# Mutating an antibody against a putative lipoic acid-binding regulatory protein

The target is a putative lipoic acid-binding regulatory protein from Nannocystis.

Target sequence: MSGSTHRPDETRRAPAREAILAAHNFPGEYTIKAFGPADDEFRVAAVDLAHGVVGPARLVVSERRTRSGDRLCLTLTLHAEQVEEVEEVYARLYSLPAVLLIF

Starting antibody Fv, numbered sequentially along each chain: VH: QVQLVQSGAEVKKPGASVKVSCKASGYTFASYYMHWVRQAPGQGLEWIGYIDPYYGTTYYNQKFKNRVTMTRDTSTSTAYMELSRLRSEDTAVYYCARGNVKHVPGGLGFDIWGQGTTLTVSS VL: DIQMTQSPSSLSASVGDRVTITCKASQSIQKNGINLLNWYQQKPGKAPKLLIYAADFLESGVPSRFSGSGSGTDFTLTISPVQAEDFATYYCQQGVSSPYTFGAGTKLELK

Predicted starting complex, target first:
Amino acid sequence: MSGSTHRPDETRRAPAREAILAAHNFPGEYTIKAFGPADDEFRVAAVDLAHGVVGPARLVVSERRTRSGDRLCLTLTLHAEQVEEVEEVYARLYSLPAVLLIF
Amino acid sequence: QVQLVQSGAEVKKPGASVKVSCKASGYTFASYYMHWVRQAPGQGLEWIGYIDPYYGTTYYNQKFKNRVTMTRDTSTSTAYMELSRLRSEDTAVYYCARGNVKHVPGGLGFDIWGQGTTLTVSS
Amino acid sequence: DIQMTQSPSSLSASVGDRVTITCKASQSIQKNGINLLNWYQQKPGKAPKLLIYAADFLESGVPSRFSGSGSGTDFTLTISPVQAEDFATYYCQQGVSSPYTFGAGTKLELK
């Protein structure tokens, strides 16, 4: 056993497919947190991207805002049929210009 | 129910080693980094390191790098921390703690903690 | 390494008071516009409990009398109104990069 000197990106990355599959069964739930500005343009865009992948019946959305009202955390709970849907939601969220961080 | 259950208290002499276990239940063990944190009597929290339980890769606080080894057994959902060449100043409560987000070690803090394992190092 | 300096080290309060605890980072802990600062509560003999993540997002199940604020290097935890169960030690922690350093703690005591 050795400690690694390589440090992964500690605050942002899209997970590898094998890591998702090792940890999750499909069909099943998968939760993604997306941070951005607290405005309707960001919120609507992020939700629409996720709906485009899994459809409205298979997406649960909740949000939290900072007290100042300048930042939003969207929690997207996907009821995904397969890992490809999770991967596609990550990819679309990363393409969104207003997104700040995704977990 | 999501929880981390740690092994029991240890009493060791200087120069010995200790291995603390941390068994996870109620969540997907391989998806979340496991951190180890210690707290000496009357003192604050000190971060020791993490392990990625899927890949087994580790990163240690340089203070402990030559004395700490973190491992895991995915078949039992158990993380381990071994500390060698013990000194009296290693007397502390040792916690395992789960990172709050999937697949990365940092960001949103540690949302689930073990109950702690008390280590006493005395001659 | 990023150093986290908390103040005060201890304070006394009565139930119903408004309490503010500060935390300063030795360098910015903001990443892509998000402040990666977490707050924990610890009671004697117990493990720490996450209260707030990313400076101002309340962890699930944590009462709304807890709030966080701040940006960059300067952060506060506010408890208002203080309840009997809030007497504990509070720690800040940066989440930007390892080592994931904690502040030294602030002990909140019943006056």

All structures and binding effects here are predictions, and experiments might show otherwise.

## Mutant 1

Leucine goes in place of heavy Pro105, histidine in place of heavy Gly106, and phenylalanine in place of light Tyr100. Target Glu10 rests against the proline, grazes the glycine and hydrogen-bonds to the tyrosine.

Predicted affinity decreases sharply. No reliable complex emerges, but a distorted CDR-H3 loop or the missing tyrosine hydroxyl could be responsible.

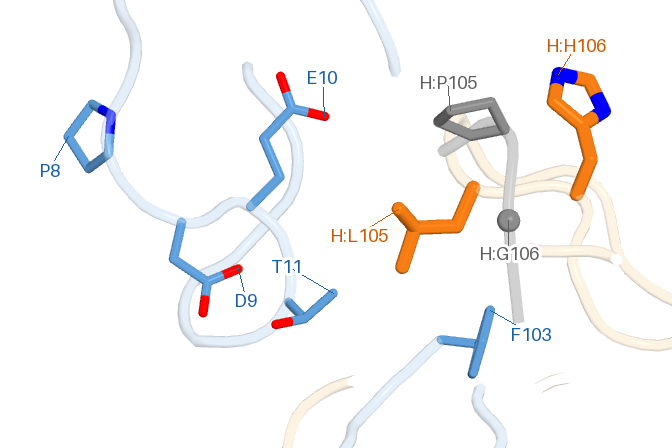
Heavy Leu105 and His106 near target Glu10, Thr11 and Phe103, with old side chains gray, new ones orange and target residues blue. Each close-up shows one of several predicted models, with close polar atoms joined by dashes; a bond that most other predictions lack is treated as absent in the text.

## Mutant 2

The light chain takes leucine in place of Ile34, threonine in place of Phe57, and arginine in place of Ser60. Ile34 and Phe57 share a broad target patch including Phe35 and Arg71, while Ser60 skims target Arg64.

This is predicted to impair binding severely. The binding geometry becomes uncertain, perhaps because threonine cannot cover the surface an aromatic ring does.

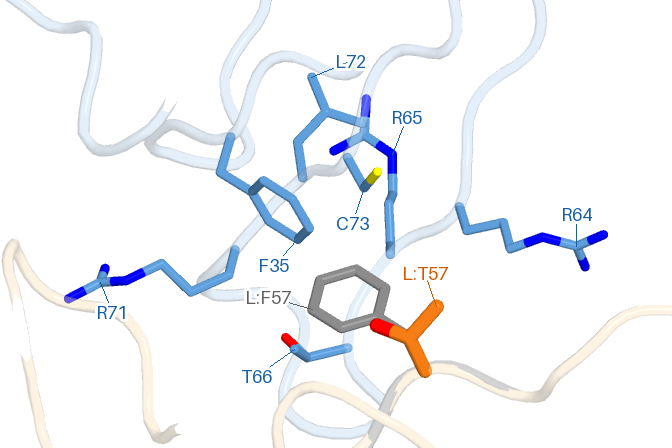
Light Thr57, overlaid on the earlier pose, with target Phe35, Arg64 and Arg71.

## Mutant 3

Asparagine goes in place of heavy Val104, arginine in place of heavy Leu108, methionine in place of light Tyr53, and aspartate in place of light Ser60. Both heavy residues lie against target Phe103; both light residues brush target Arg64.

The mutant comes out far behind in the prediction. It cannot be placed reliably, though burying arginine beside the target's aromatic rings is a plausible cost.

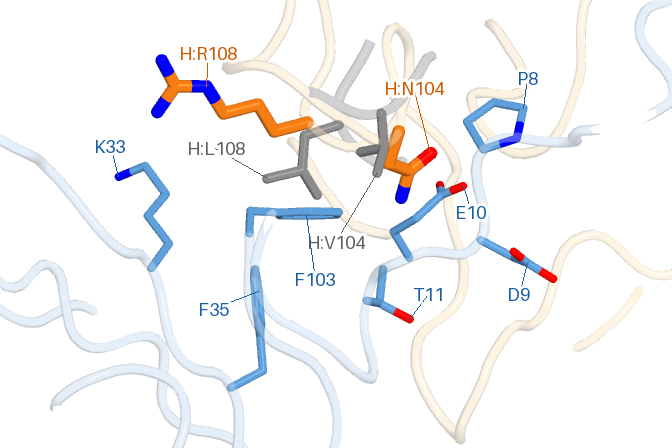
Heavy Asn104 and Arg108 with target Glu10, Phe35 and Phe103.

## Mutant 4

Arginine goes in place of heavy Lys102, which contacts target His24 and Tyr30. The light chain takes glutamate in place of Lys31, salt-bridged to target Asp9, and lysine in place of Gly33, whose backbone hydrogen-bonds to target Arg71.

Predicted affinity increases, making this the incumbent, the design that subsequent mutations build on. Heavy Arg102 hydrogen-bonds to target His24, light Lys33 reaches target Leu100, and light Glu31 pairs with target Arg12 beside target Leu101. The exchanged salt bridge may help, but no mutation is isolated.

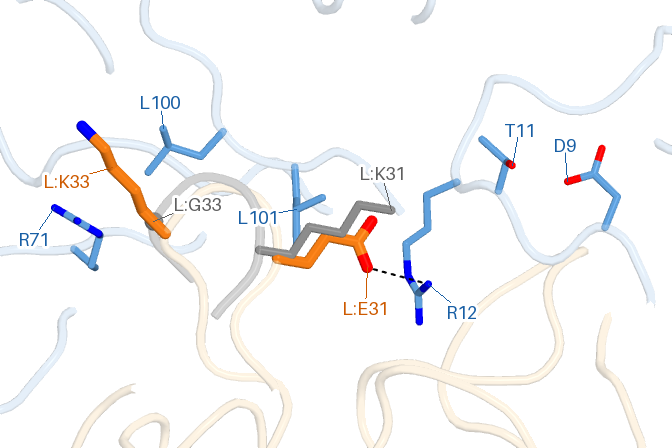
Light Glu31 and Lys33 with target Asp9, Arg12, Arg71 and Leu100.

## Mutant 5

The light chain takes threonine in place of Ser97 and histidine in place of Ser98. Ser97 grazes target Glu10, while Ser98 hydrogen-bonds to target Arg7 and Glu10.

This is predicted to impair binding, and the incumbent stays. Neither replacement holds a steady contact, suggesting that the small serine's hydrogen bonds matter.

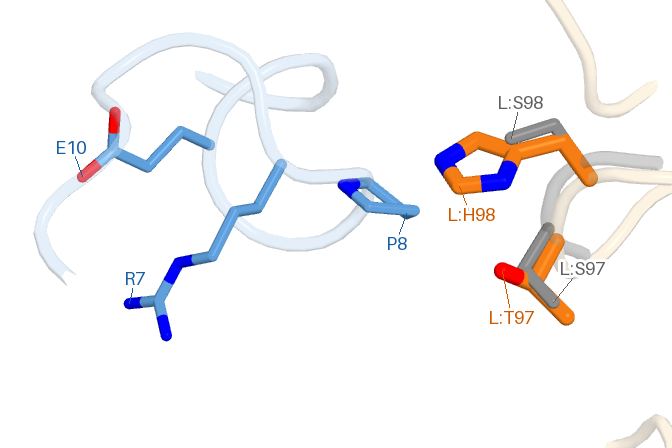
Light Thr97 and His98 with target Arg7, Pro8 and Glu10.

## Mutant 6

The heavy chain takes serine in place of Thr28 and leucine in place of Ala30, both against target Ala23, plus threonine in place of Val104, which skims target Arg12 and Phe103. Leucine also goes in place of light Val96, whose backbone hydrogen-bonds to target Arg12.

The mutant comes out ahead in the prediction and is kept. Heavy Ser28 hydrogen-bonds to target Ala23's backbone, and heavy Leu30 extends to target Ala22. Heavy Thr104 and light Leu96 make only glancing contact, so a closer fit along the target's helix may contribute.

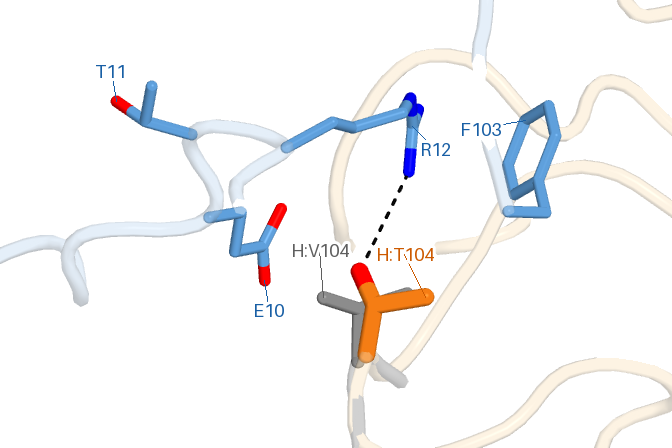
Heavy Thr104 with target Glu10, Arg12 and Phe103.

## Mutant 7

Alanine goes in place of heavy Ser31, which hydrogen-bonds to target His24, and arginine in place of light Ser97, which brushes target Glu10.

The pair is predicted to improve binding and carries forward. Both replacements hardly reach the target, although light Ser98 gains a hydrogen bond to target Arg7. The contacts do not clearly explain the gain.

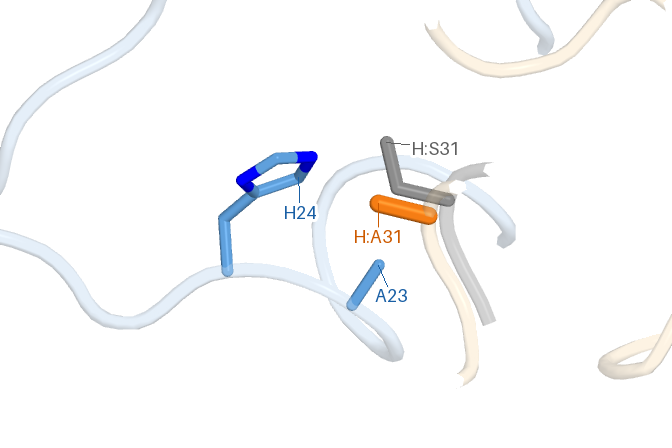
Heavy Ala31 with target Ala23 and His24.

## Mutant 8

Isoleucine goes in place of heavy Gly107, which grazes target Arg12 and Phe103. The light chain takes tyrosine in place of Lys33, whose backbone hydrogen-bonds to target Arg71, and histidine in place of Tyr100, now hydrogen-bonded to target Asp9.

Predicted affinity decreases, so the incumbent stands. Light Tyr33 keeps the backbone bond and meets target Leu100, but light His100 loses target Asp9. That loss, or reduced loop flexibility without glycine, may be the cost.

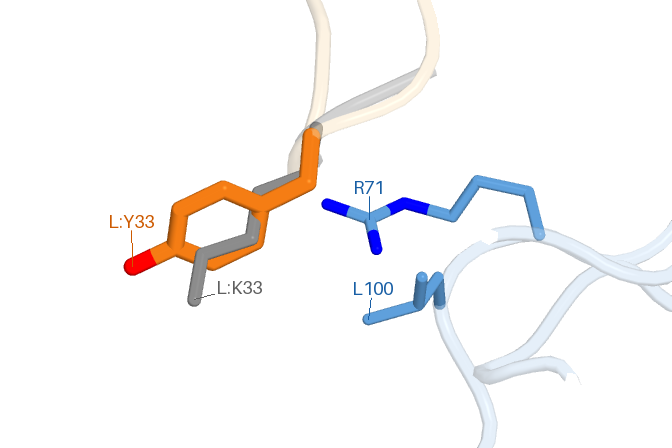
Light Tyr33 with target Arg71 and Leu100.

## Mutant 9

Alanine goes in place of heavy Leu30, which covers target Ala22 and Ala23, and valine in place of light Ile29, which has no lasting target contact.

Predicted affinity is essentially unchanged, and the incumbent remains. Heavy Ala30 retains only target Ala23, suggesting that leucine's extra reach adds little.

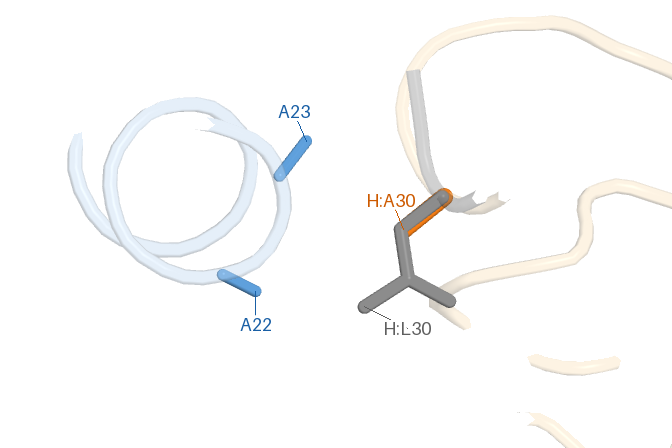
Heavy Ala30 with target Ala22 and Ala23.

## Mutant 10

Phenylalanine goes in place of both heavy Tyr33, which contacts target Pro8, and light Ala54, which contacts target Phe35.

The mutant falls far behind in the prediction. Light Phe54 additionally reaches target Leu101 and Phe103, but heavy Phe33 disengages, and contacts with target His24 and Arg71 are lost elsewhere. The added bulk may displace neighbors, or the lost hydroxyl may matter.

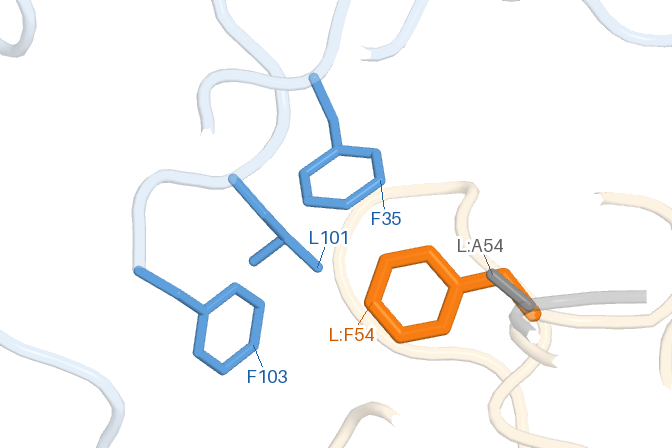
Light Phe54 with target Phe35, Leu101 and Phe103.

## Mutant 11

Arginine goes in place of heavy Tyr55, which hydrogen-bonds to target Glu18. Serine goes in place of both heavy Pro105, against target Pro8 and Asp9, and light Arg97, which skims that aspartate.

The prediction comes out about level, so none is kept. Heavy Arg55 salt-bridges to target Asp9, while heavy Ser105 and light Ser97 hydrogen-bond to the target backbone. These polar contacts may only repay the cost of shedding water.

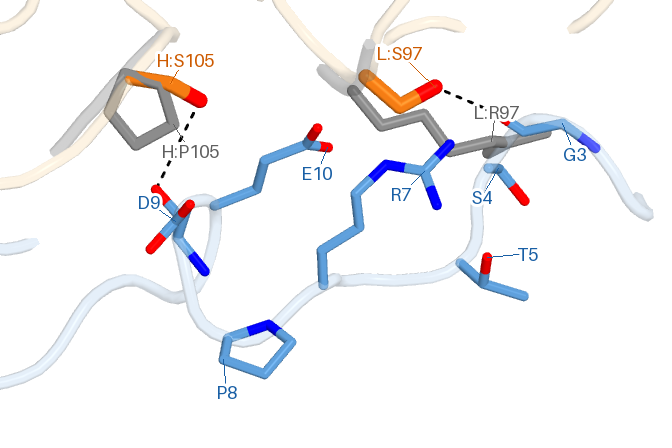
Heavy Ser105 and light Ser97 with target Gly3, Pro8 and Asp9.

## Mutant 12

The light chain takes glutamate in place of Asp56, which contacts target Thr66 and Arg67, and histidine in place of Leu96, whose backbone hydrogen-bonds to target Arg12.

Predicted affinity increases, and this becomes the incumbent. Light Glu56 keeps target Thr66 but nears the like-charged target Asp70, and light His96 makes little contact. The benefit may be indirect: heavy Thr104 settles against target Phe103, and heavy Pro105's backbone hydrogen-bonds to target Arg12.

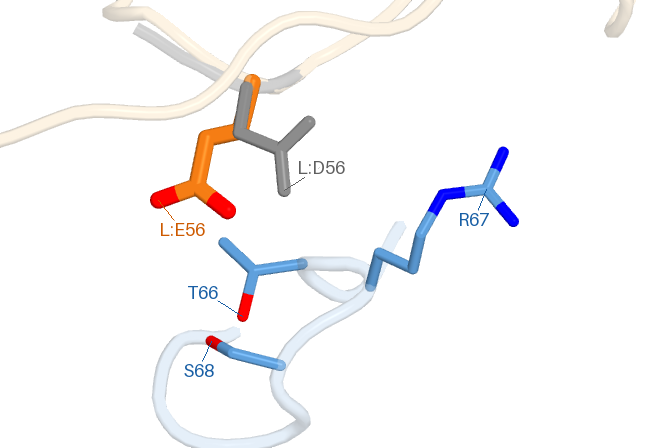
Light Glu56 with target Thr66, Arg67 and Ser68.

## Mutant 13

Valine goes in place of heavy Thr104, and lysine in place of light Glu31. The old residues hold target Arg12 by a hydrogen bond and a salt bridge, respectively.

Predicted affinity decreases steeply. Contacts with target Phe103 and Leu101 survive, but both links to the arginine vanish. Valine lacks the hydroxyl, and lysine probably repels the positive charge; either could dominate.

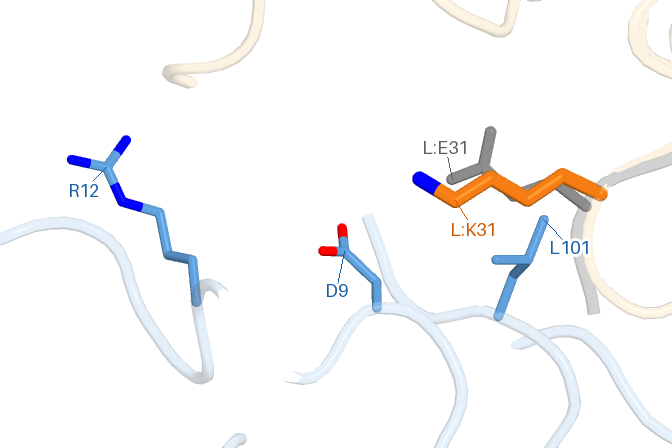
Light Lys31 with target Asp9, Arg12 and Leu101.

## Mutant 14

The heavy chain takes alanine in place of Leu30, threonine in place of Val101, and tyrosine in place of Thr104, with glycine in place of light Lys33. On the target, the old residues touch, respectively, Ala22 and Ala23; Phe103; Arg12 and Phe103; and Arg71 and Leu100.

The set is predicted to impair binding greatly. Heavy Tyr104 reaches target Arg13, but hydrogen bonds from heavy positions 104 and 105 to target Arg12 disappear, and light Gly33 loses target Leu100. Disruption around Arg12 is a likely contributor.

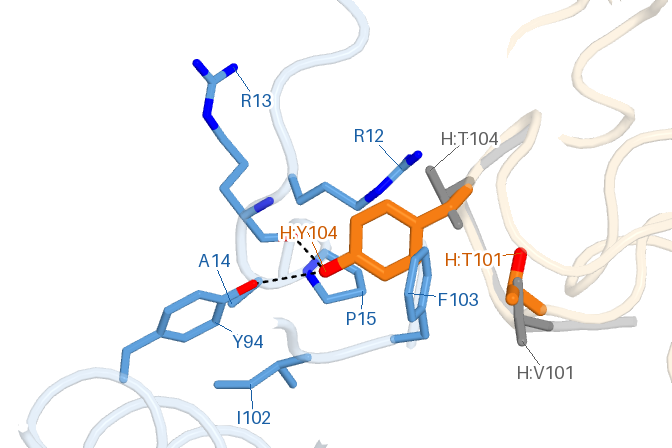
Heavy Tyr104 and Thr101 with target Arg12, Arg13 and Phe103.

## Mutant 15

The heavy chain takes threonine in place of Ser28, lysine in place of Tyr54, phenylalanine in place of Thr104, and alanine in place of Leu108. Ser28 and Tyr54 line the target's helix, Thr104 holds target Arg12, and Leu108 lies against target Phe35 and Phe103.

The mutant comes out far behind in the prediction. Without a dependable structure, lost packing and crowding near target Arg12 remain conjectures.

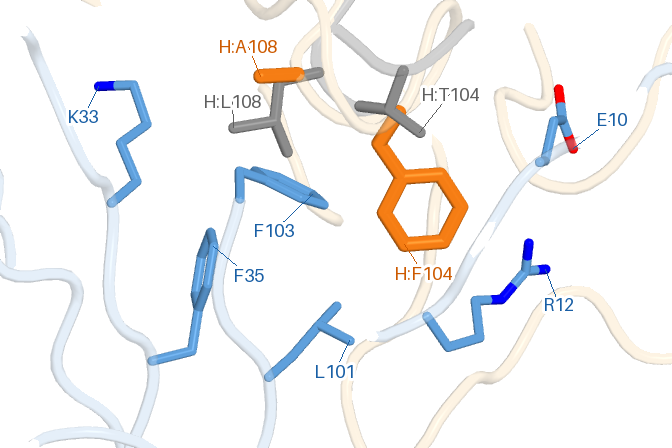
Heavy Phe104 and Ala108 with target Arg12, Phe35 and Phe103.

## Mutant 16

Alanine goes in place of heavy Leu30, on the target's helix. The light chain takes serine in place of Asn32, hydrogen-bonded to target Leu100's backbone; aspartate in place of Glu56, against target Thr66; and tyrosine in place of His96, grazing target Glu10 and Arg12.

Predicted affinity decreases, leaving the incumbent in place. Light Ser32 maintains contact without the hydrogen bond, while heavy Thr104 and light Leu36 slip off target Phe103. Either loss could contribute.

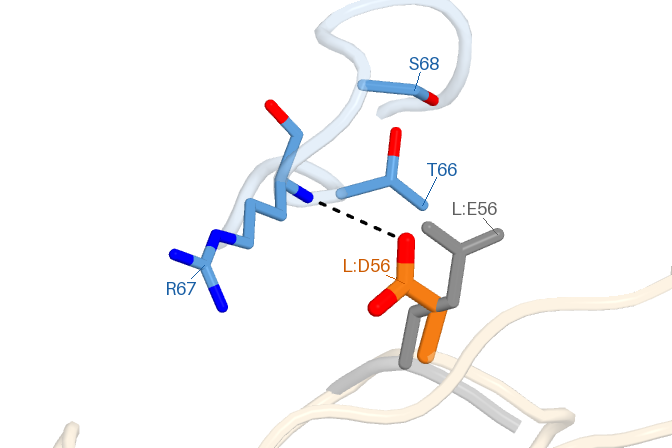
Light Asp56 with target Thr66, Arg67 and Ser68.

## What the target wants

Mutant 12 is the overall best, far ahead of the start in predicted binding. It carries heavy Ser28, Leu30, Ala31, Arg102 and Thr104, and light Glu31, Lys33, Glu56, His96 and Arg97.

Final sequence: VH: QVQLVQSGAEVKKPGASVKVSCKASGYSFLAYYMHWVRQAPGQGLEWIGYIDPYYGTTYYNQKFKNRVTMTRDTSTSTAYMELSRLRSEDTAVYYCARGNVRHTPGGLGFDIWGQGTTLTVSS VL: DIQMTQSPSSLSASVGDRVTITCKASQSIQENKINLLNWYQQKPGKAPKLLIYAAEFLESGVPSRFSGSGSGTDFTLTISPVQAEDFATYYCQQGHRSPYTFGAGTKLELK

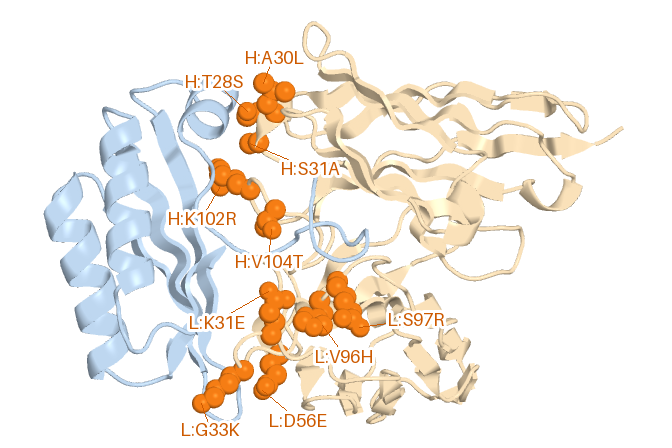
The final complex, with the target pale blue, the antibody pale orange and side chains that differ from the start as orange spheres.

The predictions favor holding target Arg12 with an acidic side chain at light 31 and a small hydroxyl-bearing one at heavy 104. Over target Phe35, Leu101 and Phe103, they favor hydrophobic cover from heavy Val101 and Leu108, light Ile34, a small light Ala54 and an aromatic light Phe57. Light Ser98 and Tyr100 supply hydrogen bonds to target Glu10, and light Asn32 to target Leu100's backbone. Heavy Ser28, Tyr54 and Arg102 line the target from Glu18 to His24, where heavy 30 appears to accept alanine or leucine.

Because mutations come in groups, individual preferences remain inferences. With that caution, the predictions favor avoiding positive charge at light 31, aromatic bulk at heavy 104 or light 54, polar or much smaller residues at heavy 108 or light 57, and removal of the hydroxyls at light 98 and 100.